Interviewer: Which surface of the target, a Streptomyces signal peptidase, does this 69-residue minibinder cover?

The target sequence is: MTEQGREPRARFGVAEVTGPSMVPTLLHGDQLLVDYRASLRVGDVAVLRHPLQQDLLIVKRLAERRDGGWWVLGDNPGADGDSRVFGVVPPELLLGRVRSRFRPLAQDQRSVTGVVSWLVSAVRPVGPDRSLSRRLRAR

The starting binder is: QKLFRLIRFALLLYRRIRKQYKNKNLKPFYRVRFDGDEIILELYFRYKDKNGNDSYVFVFALDFLYVDQ

Designer: Mostly a set of strands and the loops beside them. The binder's first helix lies across the target's V14, Q31, L33 and F102. Its third strand pairs with the target's backbone from R11 to V14, and its tail reaches a hydrophobic patch around the target's V47, L57 and V59. All the structures and effects of sequence changes here are computed predictions, not measurements.

Interviewer: Do the binder replacements R33A and V67I improve the fit?

Designer: No, predicted binding worsens. R33, in the first strand, forms a salt bridge with the target's E7 and a hydrogen bond to its P8 backbone, and alanine can make neither. In the tail, I67 still sits on the hydrophobic patch but lacks valine's backbone bonds to the target's T18. Either loss could matter. The starting binder remains the working design.

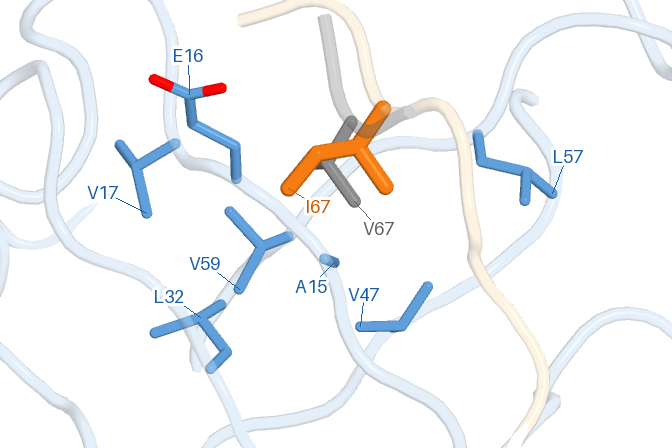
V67I near the target's A15, V47, L57 and V59, with the old side chain gray, the new one orange and target residues blue. The close-ups each come from a single predicted structure, whose polar contacts are dashed; the text follows the consensus of the predictions, so the two can differ.

Interviewer: Would Y66R be expected to raise or lower binding?

Designer: Neither; predicted binding stays about the same. Tyrosine and arginine alike only graze the target's L57 from this tail position, so little is gained or lost. Y66 stays.

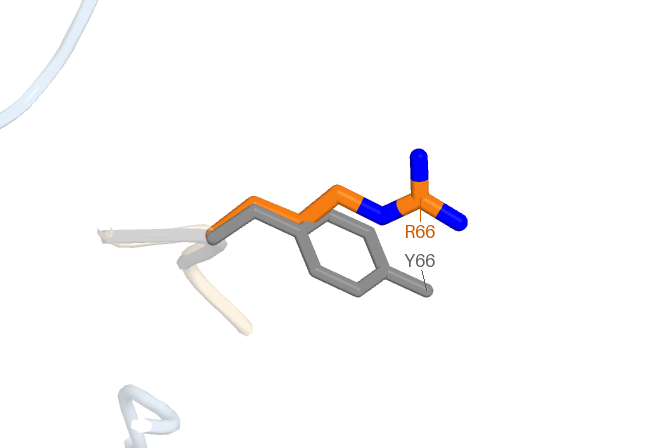
Y66R, with no target residue close enough to be drawn.

Interviewer: Suppose L62I and D63N are present. Is this a poorer binder?

Designer: No, a better one in the prediction. Both lie in the third strand. I62 keeps leucine's contact with the target's F12 and adds V14. N63 preserves aspartate's backbone pairing and its hydrogen bond to the target's Y36, without the charge. Isoleucine's preference for strands may help, though neither replacement can be credited alone. Both enter the working design.

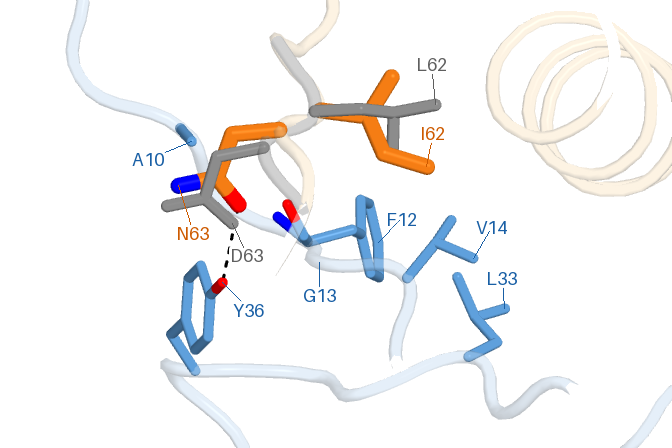
L62I and D63N beside the target's A10, F12, V14 and Y36.

Interviewer: What do R5L and R8A do to the interaction?

Designer: They loosen it greatly, by the prediction. On the helix, R5 forms a salt bridge with the target's E16, while R8 bonds to its Q31 and rests on F102. L5 offers only nonpolar contact, with V14 and Q31, and A8 has no steady partner. The binder shifts, and its F9 leaves the target's V14, Q31 and F102. The arginines may together hold the helix in place, and both stay.

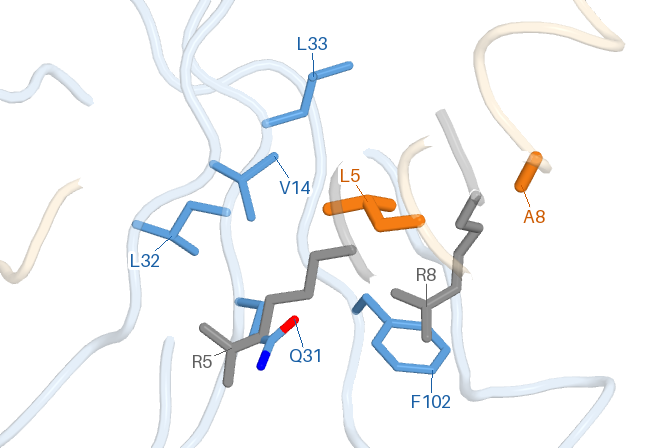
R5L and R8A near the target's V14, Q31 and F102, with the old binder laid onto the new pose.

Interviewer: With F64I and V67Y, would the binder lose grip?

Designer: Yes, its predicted grip loosens sharply. F64 lies against the target's V14 and V67 against its L57, but the variant has no reliable placement at all. Losing the ring at 64 or crowding the tail with tyrosine could be responsible. Neither is kept.

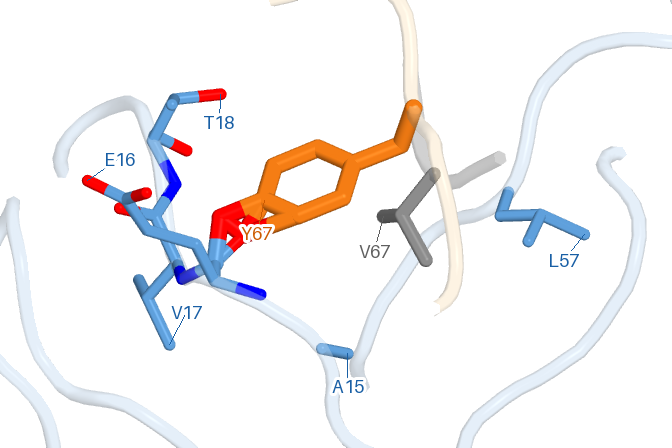
V67Y near the target's A15, E16, T18 and L57.

Interviewer: Does F64Y improve complementarity?

Designer: Yes, predicted binding improves. Tyrosine keeps an aromatic ring on the target's V14. Nearby, the binder's I62 gains contact with the target's G13, V67 with I58, and D68 pairs with the L57 backbone. The hydroxyl has no evident partner, so the benefit may come from better seating of the strand and tail. Y64 joins the working design.

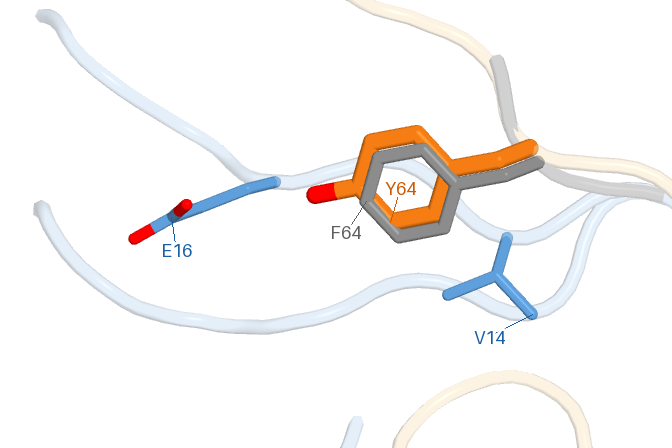
F64Y beside the target's V14 and E16.

Interviewer: Would L13K with N63V be expected to raise or lower binding?

Designer: Lower it, and by a lot in the prediction, with no dependable complex emerging. The helix's L13 nestles against the target's F12 and L33, an unfriendly setting for a charged lysine. Valine at 63 cannot make asparagine's hydrogen bond to the target's Y36. Either might be enough, and both are dropped.

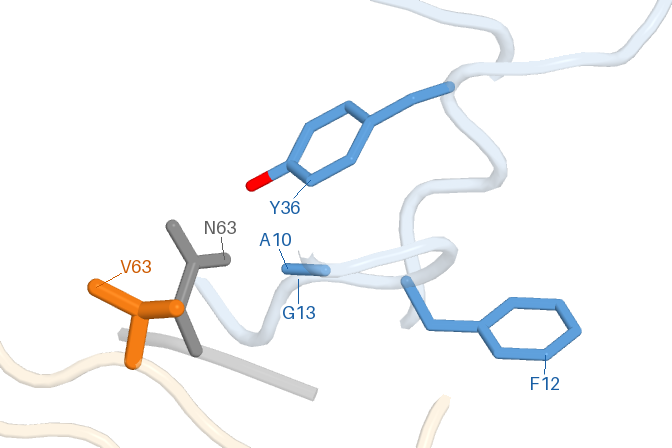
N63V near the target's A10, F12 and Y36, with the variant laid onto the earlier design's pose.

Interviewer: Suppose the binder carries L65I. Does it become poorer?

Designer: No, it is predicted to be about as good. At the start of the tail, isoleucine keeps the backbone bond to the target's V14 and contact with A15 and L57, but loses V34 and Y36. New hydrogen bonds, from the binder's Y64 and D68 to the target's E16 and T18 respectively, may compensate. L65 stays.

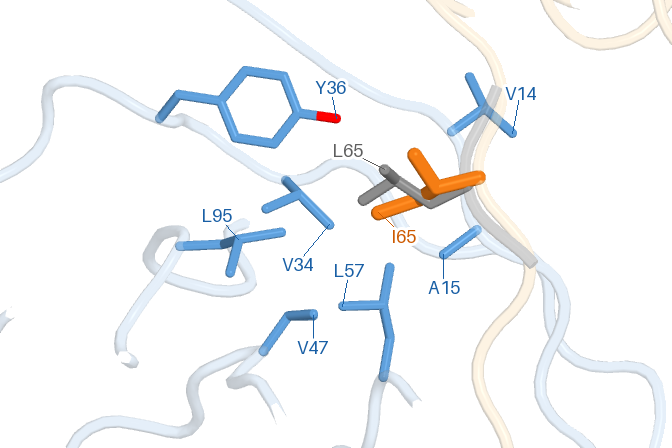
L65I among the target's A15, V34, Y36 and L57.

Interviewer: What does D68I do to the interaction?

Designer: It tightens the modelled interaction. Aspartate touches the target's L56 and pairs with its L57 backbone. Isoleucine instead settles on A15, V47, L57 and V59, and makes backbone bonds to E16 and T18. The tail effectively slides by one residue: V67 moves onto the target's E16 and T18, and Q69 takes over the pairing with L57. A branched nonpolar side chain plausibly suits that patch as a carboxylate cannot. I68 goes into the working design.

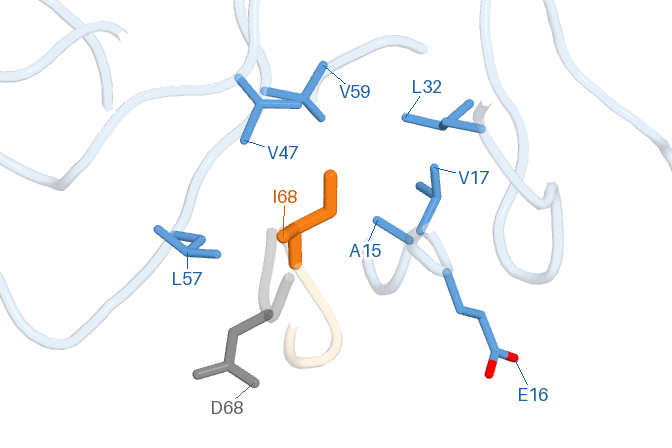
D68I beside the target's A15, V47, L57 and V59.

Interviewer: Would a Y56I variant lose grip?

Designer: Yes, its grip is expected to loosen. Neither side chain at this third-strand position steadily touches the target, and the only loss is between the binder's V67 and the target's E16. The contacts don't really explain the result. Y56 stays.

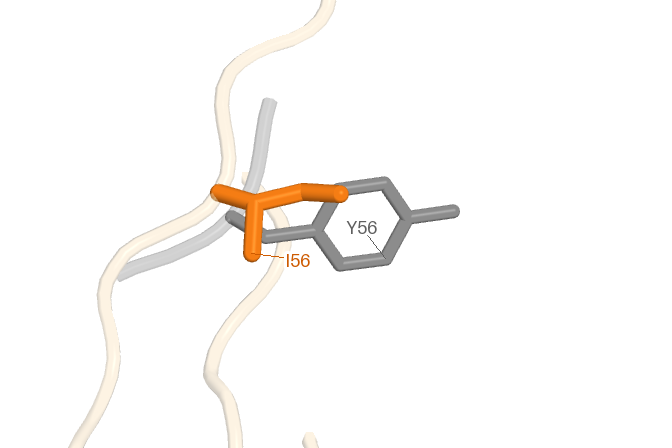
Y56I, with no target residue near enough to be drawn.

Interviewer: Do F58P and A61G improve the fit?

Designer: No, predicted binding worsens greatly. Proline gives up F58's contact with the target's P8, while glycine keeps the backbone pairing with R11 and F12. The tail also rearranges, with I68 leaving the target's A15. Proline lacks a backbone hydrogen to donate and glycine is very flexible, so either could unsettle the third strand. Neither is kept.

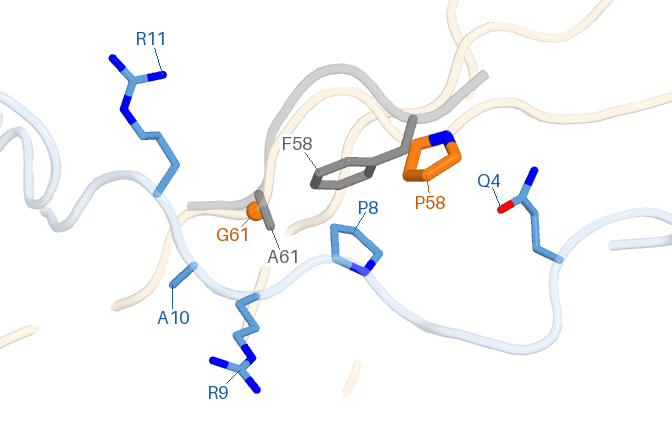
F58P and A61G near the target's P8, A10 and R11.

Interviewer: On the present working design, would Y66R be predicted to raise or lower binding?

Designer: Lower it, the prediction says. Tyrosine brushes the target's A15 and L57, whereas arginine makes a hydrogen bond to its D55 backbone. That extra bond doesn't explain a decline. The same replacement was neutral earlier, so its effect seems to depend on the surrounding sequence. Y66 stays.

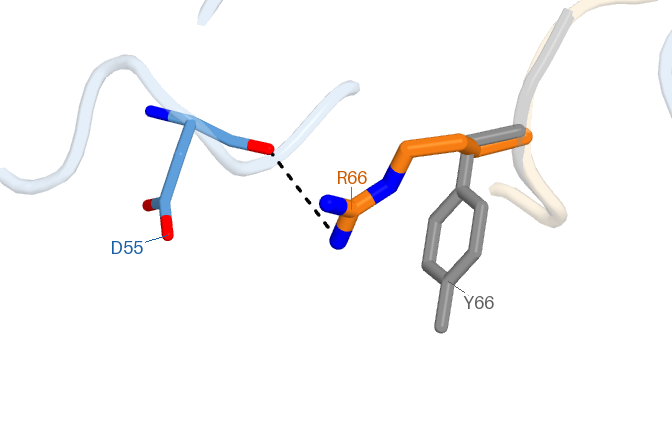
Y66R beside the target's D55.

Interviewer: Suppose E42D is present. Is the binder poorer?

Designer: Yes, the prediction is a poorer one. E42, in the second strand, rests on the target's P8 despite lying near the like-charged E7. The shorter aspartate avoids that pairing but hardly reaches P8. Farther off, the binder's I68 loses its backbone bonds to the target's E16 and T18. Reach may matter more than the repulsion, and E42 stays.

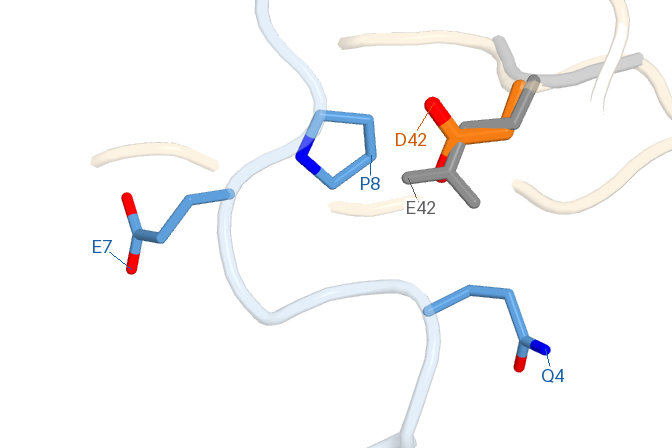
E42D near the target's E7 and P8.

Interviewer: What does the binder replacement R16E do?

Designer: Nothing notable; the predicted interaction holds. This helix arginine sits near the target's R99, so reversing its charge removes a possible repulsion. But the glutamate finds no steady partner, which suggests the position contributes little. R16 stays.

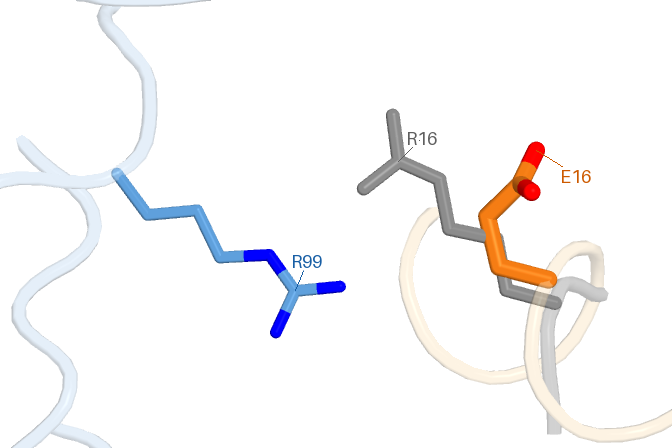
R16E near the target's R99.

Interviewer: Would the binder lose grip with V67A?

Designer: No, its modelled grip stays about the same. Valine lies against the target's E16 and T18, which alanine only skims, and the binder's Y66 gains hydrogen bonds to the target's R49 and D55. With I68 on the hydrophobic patch, side-chain bulk at 67 appears dispensable. The working design keeps V67.

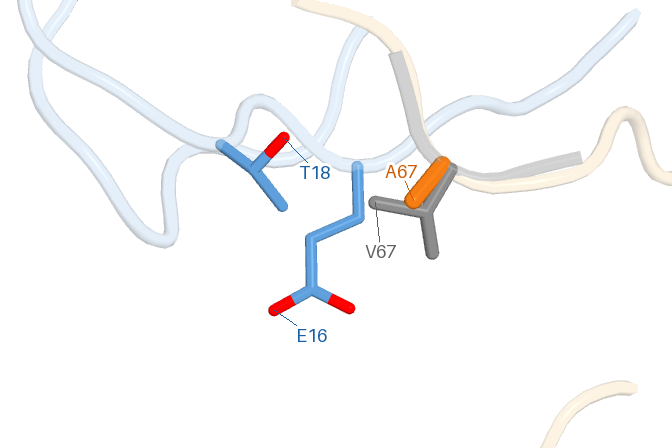
V67A beside the target's E16 and T18.

Interviewer: Do L41V and Y66R improve complementarity?

Designer: No, computed binding worsens. Neither leucine nor valine at 41, in the second strand, steadily touches the target, and arginine at 66 grazes its A15 and L57 just as tyrosine does. The binder's L12 and V67 lose the target's V123 and E16, respectively. Y66R alone is already unfavorable in this design, so L41V need not be at fault. Both are dropped.

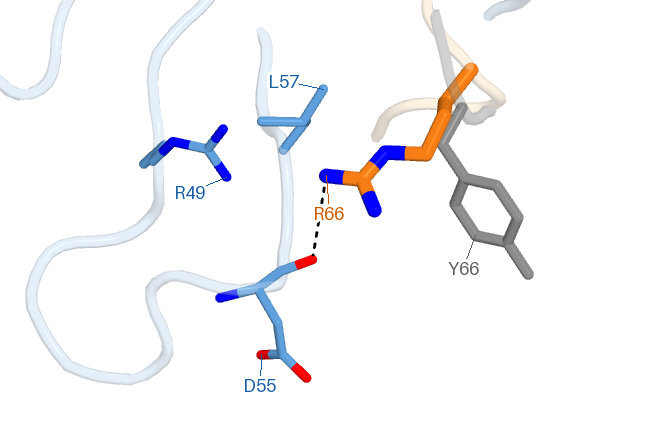
Y66R near the target's R49, D55 and L57.

Interviewer: Would Y66R with V67A be expected to raise or lower binding?

Designer: Neither; it is predicted to be about unchanged. R66 bonds to the target's D55 backbone and lies against L57, but also nears the positively charged R49. A67 makes only faint contact with the target's E16 and T18. The smaller neighbor may let the tail accommodate arginine, offsetting its cost. The working design stays as it is.

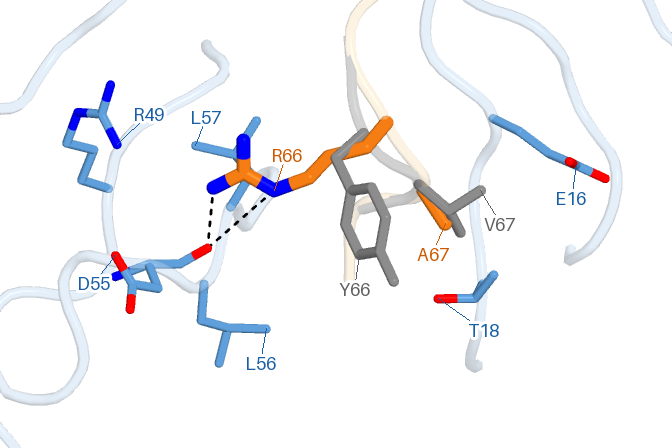
Y66R and V67A among the target's E16, T18, R49, D55 and L57.

Interviewer: Suppose N63I is present. Does the binder become poorer?

Designer: Yes, far poorer in the prediction. Isoleucine keeps the backbone pairing and the contact with the target's A10 and Y36, but cannot hydrogen-bond to Y36. The binder's R33 also loses its hold on the target's E7 and P8. Aspartate and asparagine both make the Y36 bond, while designs with valine or isoleucine fare badly, so a small polar side chain seems important here. N63 stays.

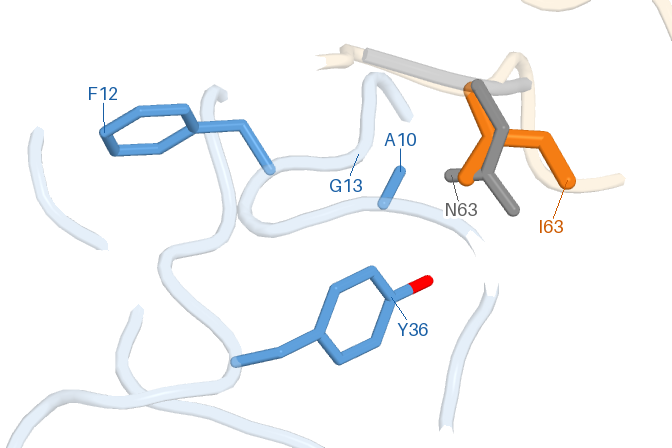
N63I beside the target's A10, F12 and Y36.

Interviewer: What does R8Y do to the interaction?

Designer: It loosens the predicted interaction. Tyrosine keeps contact with the target's F102 and adds V123, but loses arginine's hydrogen bond to Q31. In the tail, I68 also leaves the target's A15. Extra aromatic contact apparently cannot replace a long side chain that both packs and donates a hydrogen bond. R8 stays.

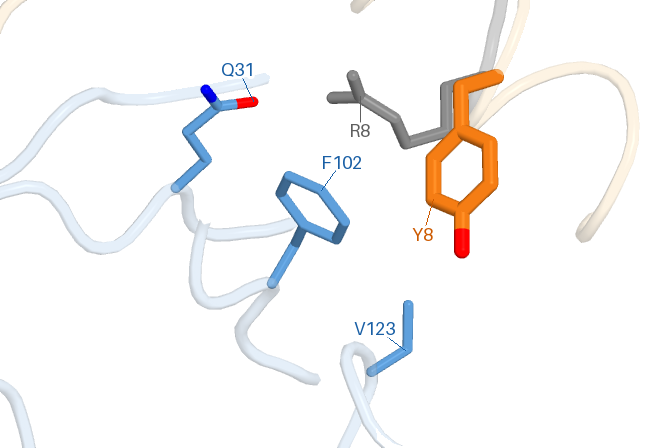
R8Y near the target's Q31, F102 and V123.

Interviewer: Which design is best overall?

Designer: The one carrying L62I, D63N, F64Y and D68I. It is predicted to bind far better than the start, with a confidently modelled interface.

Its sequence is: QKLFRLIRFALLLYRRIRKQYKNKNLKPFYRVRFDGDEIILELYFRYKDKNGNDSYVFVFAINYLYVIQ

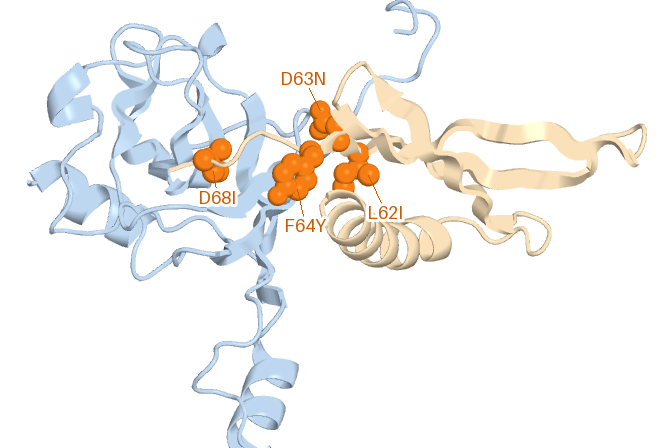
The whole final complex, with the target pale blue, the binder pale orange and side chains that differ from the start as orange spheres.

Interviewer: So what does this target want from a binder?

Designer: The predictions favor a strand that pairs with the target's R11 to V14. It carries a nonpolar residue at binder position 62, a small polar one at 63 to bond with the target's Y36, and an aromatic at 64, preferably tyrosine. In the tail, they favor a branched hydrophobic residue at 68 for the target's A15, V47, L57 and V59. Position 65 accepts leucine or isoleucine, and 67 can shrink to alanine.

On the helix, the favored design sets F9 and L13 against the nonpolar surface around the target's L33, with R5 and R8 reaching the target's E16 and Q31. The binder's R33 and E42 hold the target's loop at E7 and P8.

The predictions argue against a nonpolar residue at binder position 63, replacing R8, shortening E42, or swapping Y56 for isoleucine, and arginine at 66 never helps. Proline and glycine in the pairing strand, lysine at 13, tyrosine at 67, and the loss of R5 or R33 also look risky, though each appears only alongside another replacement.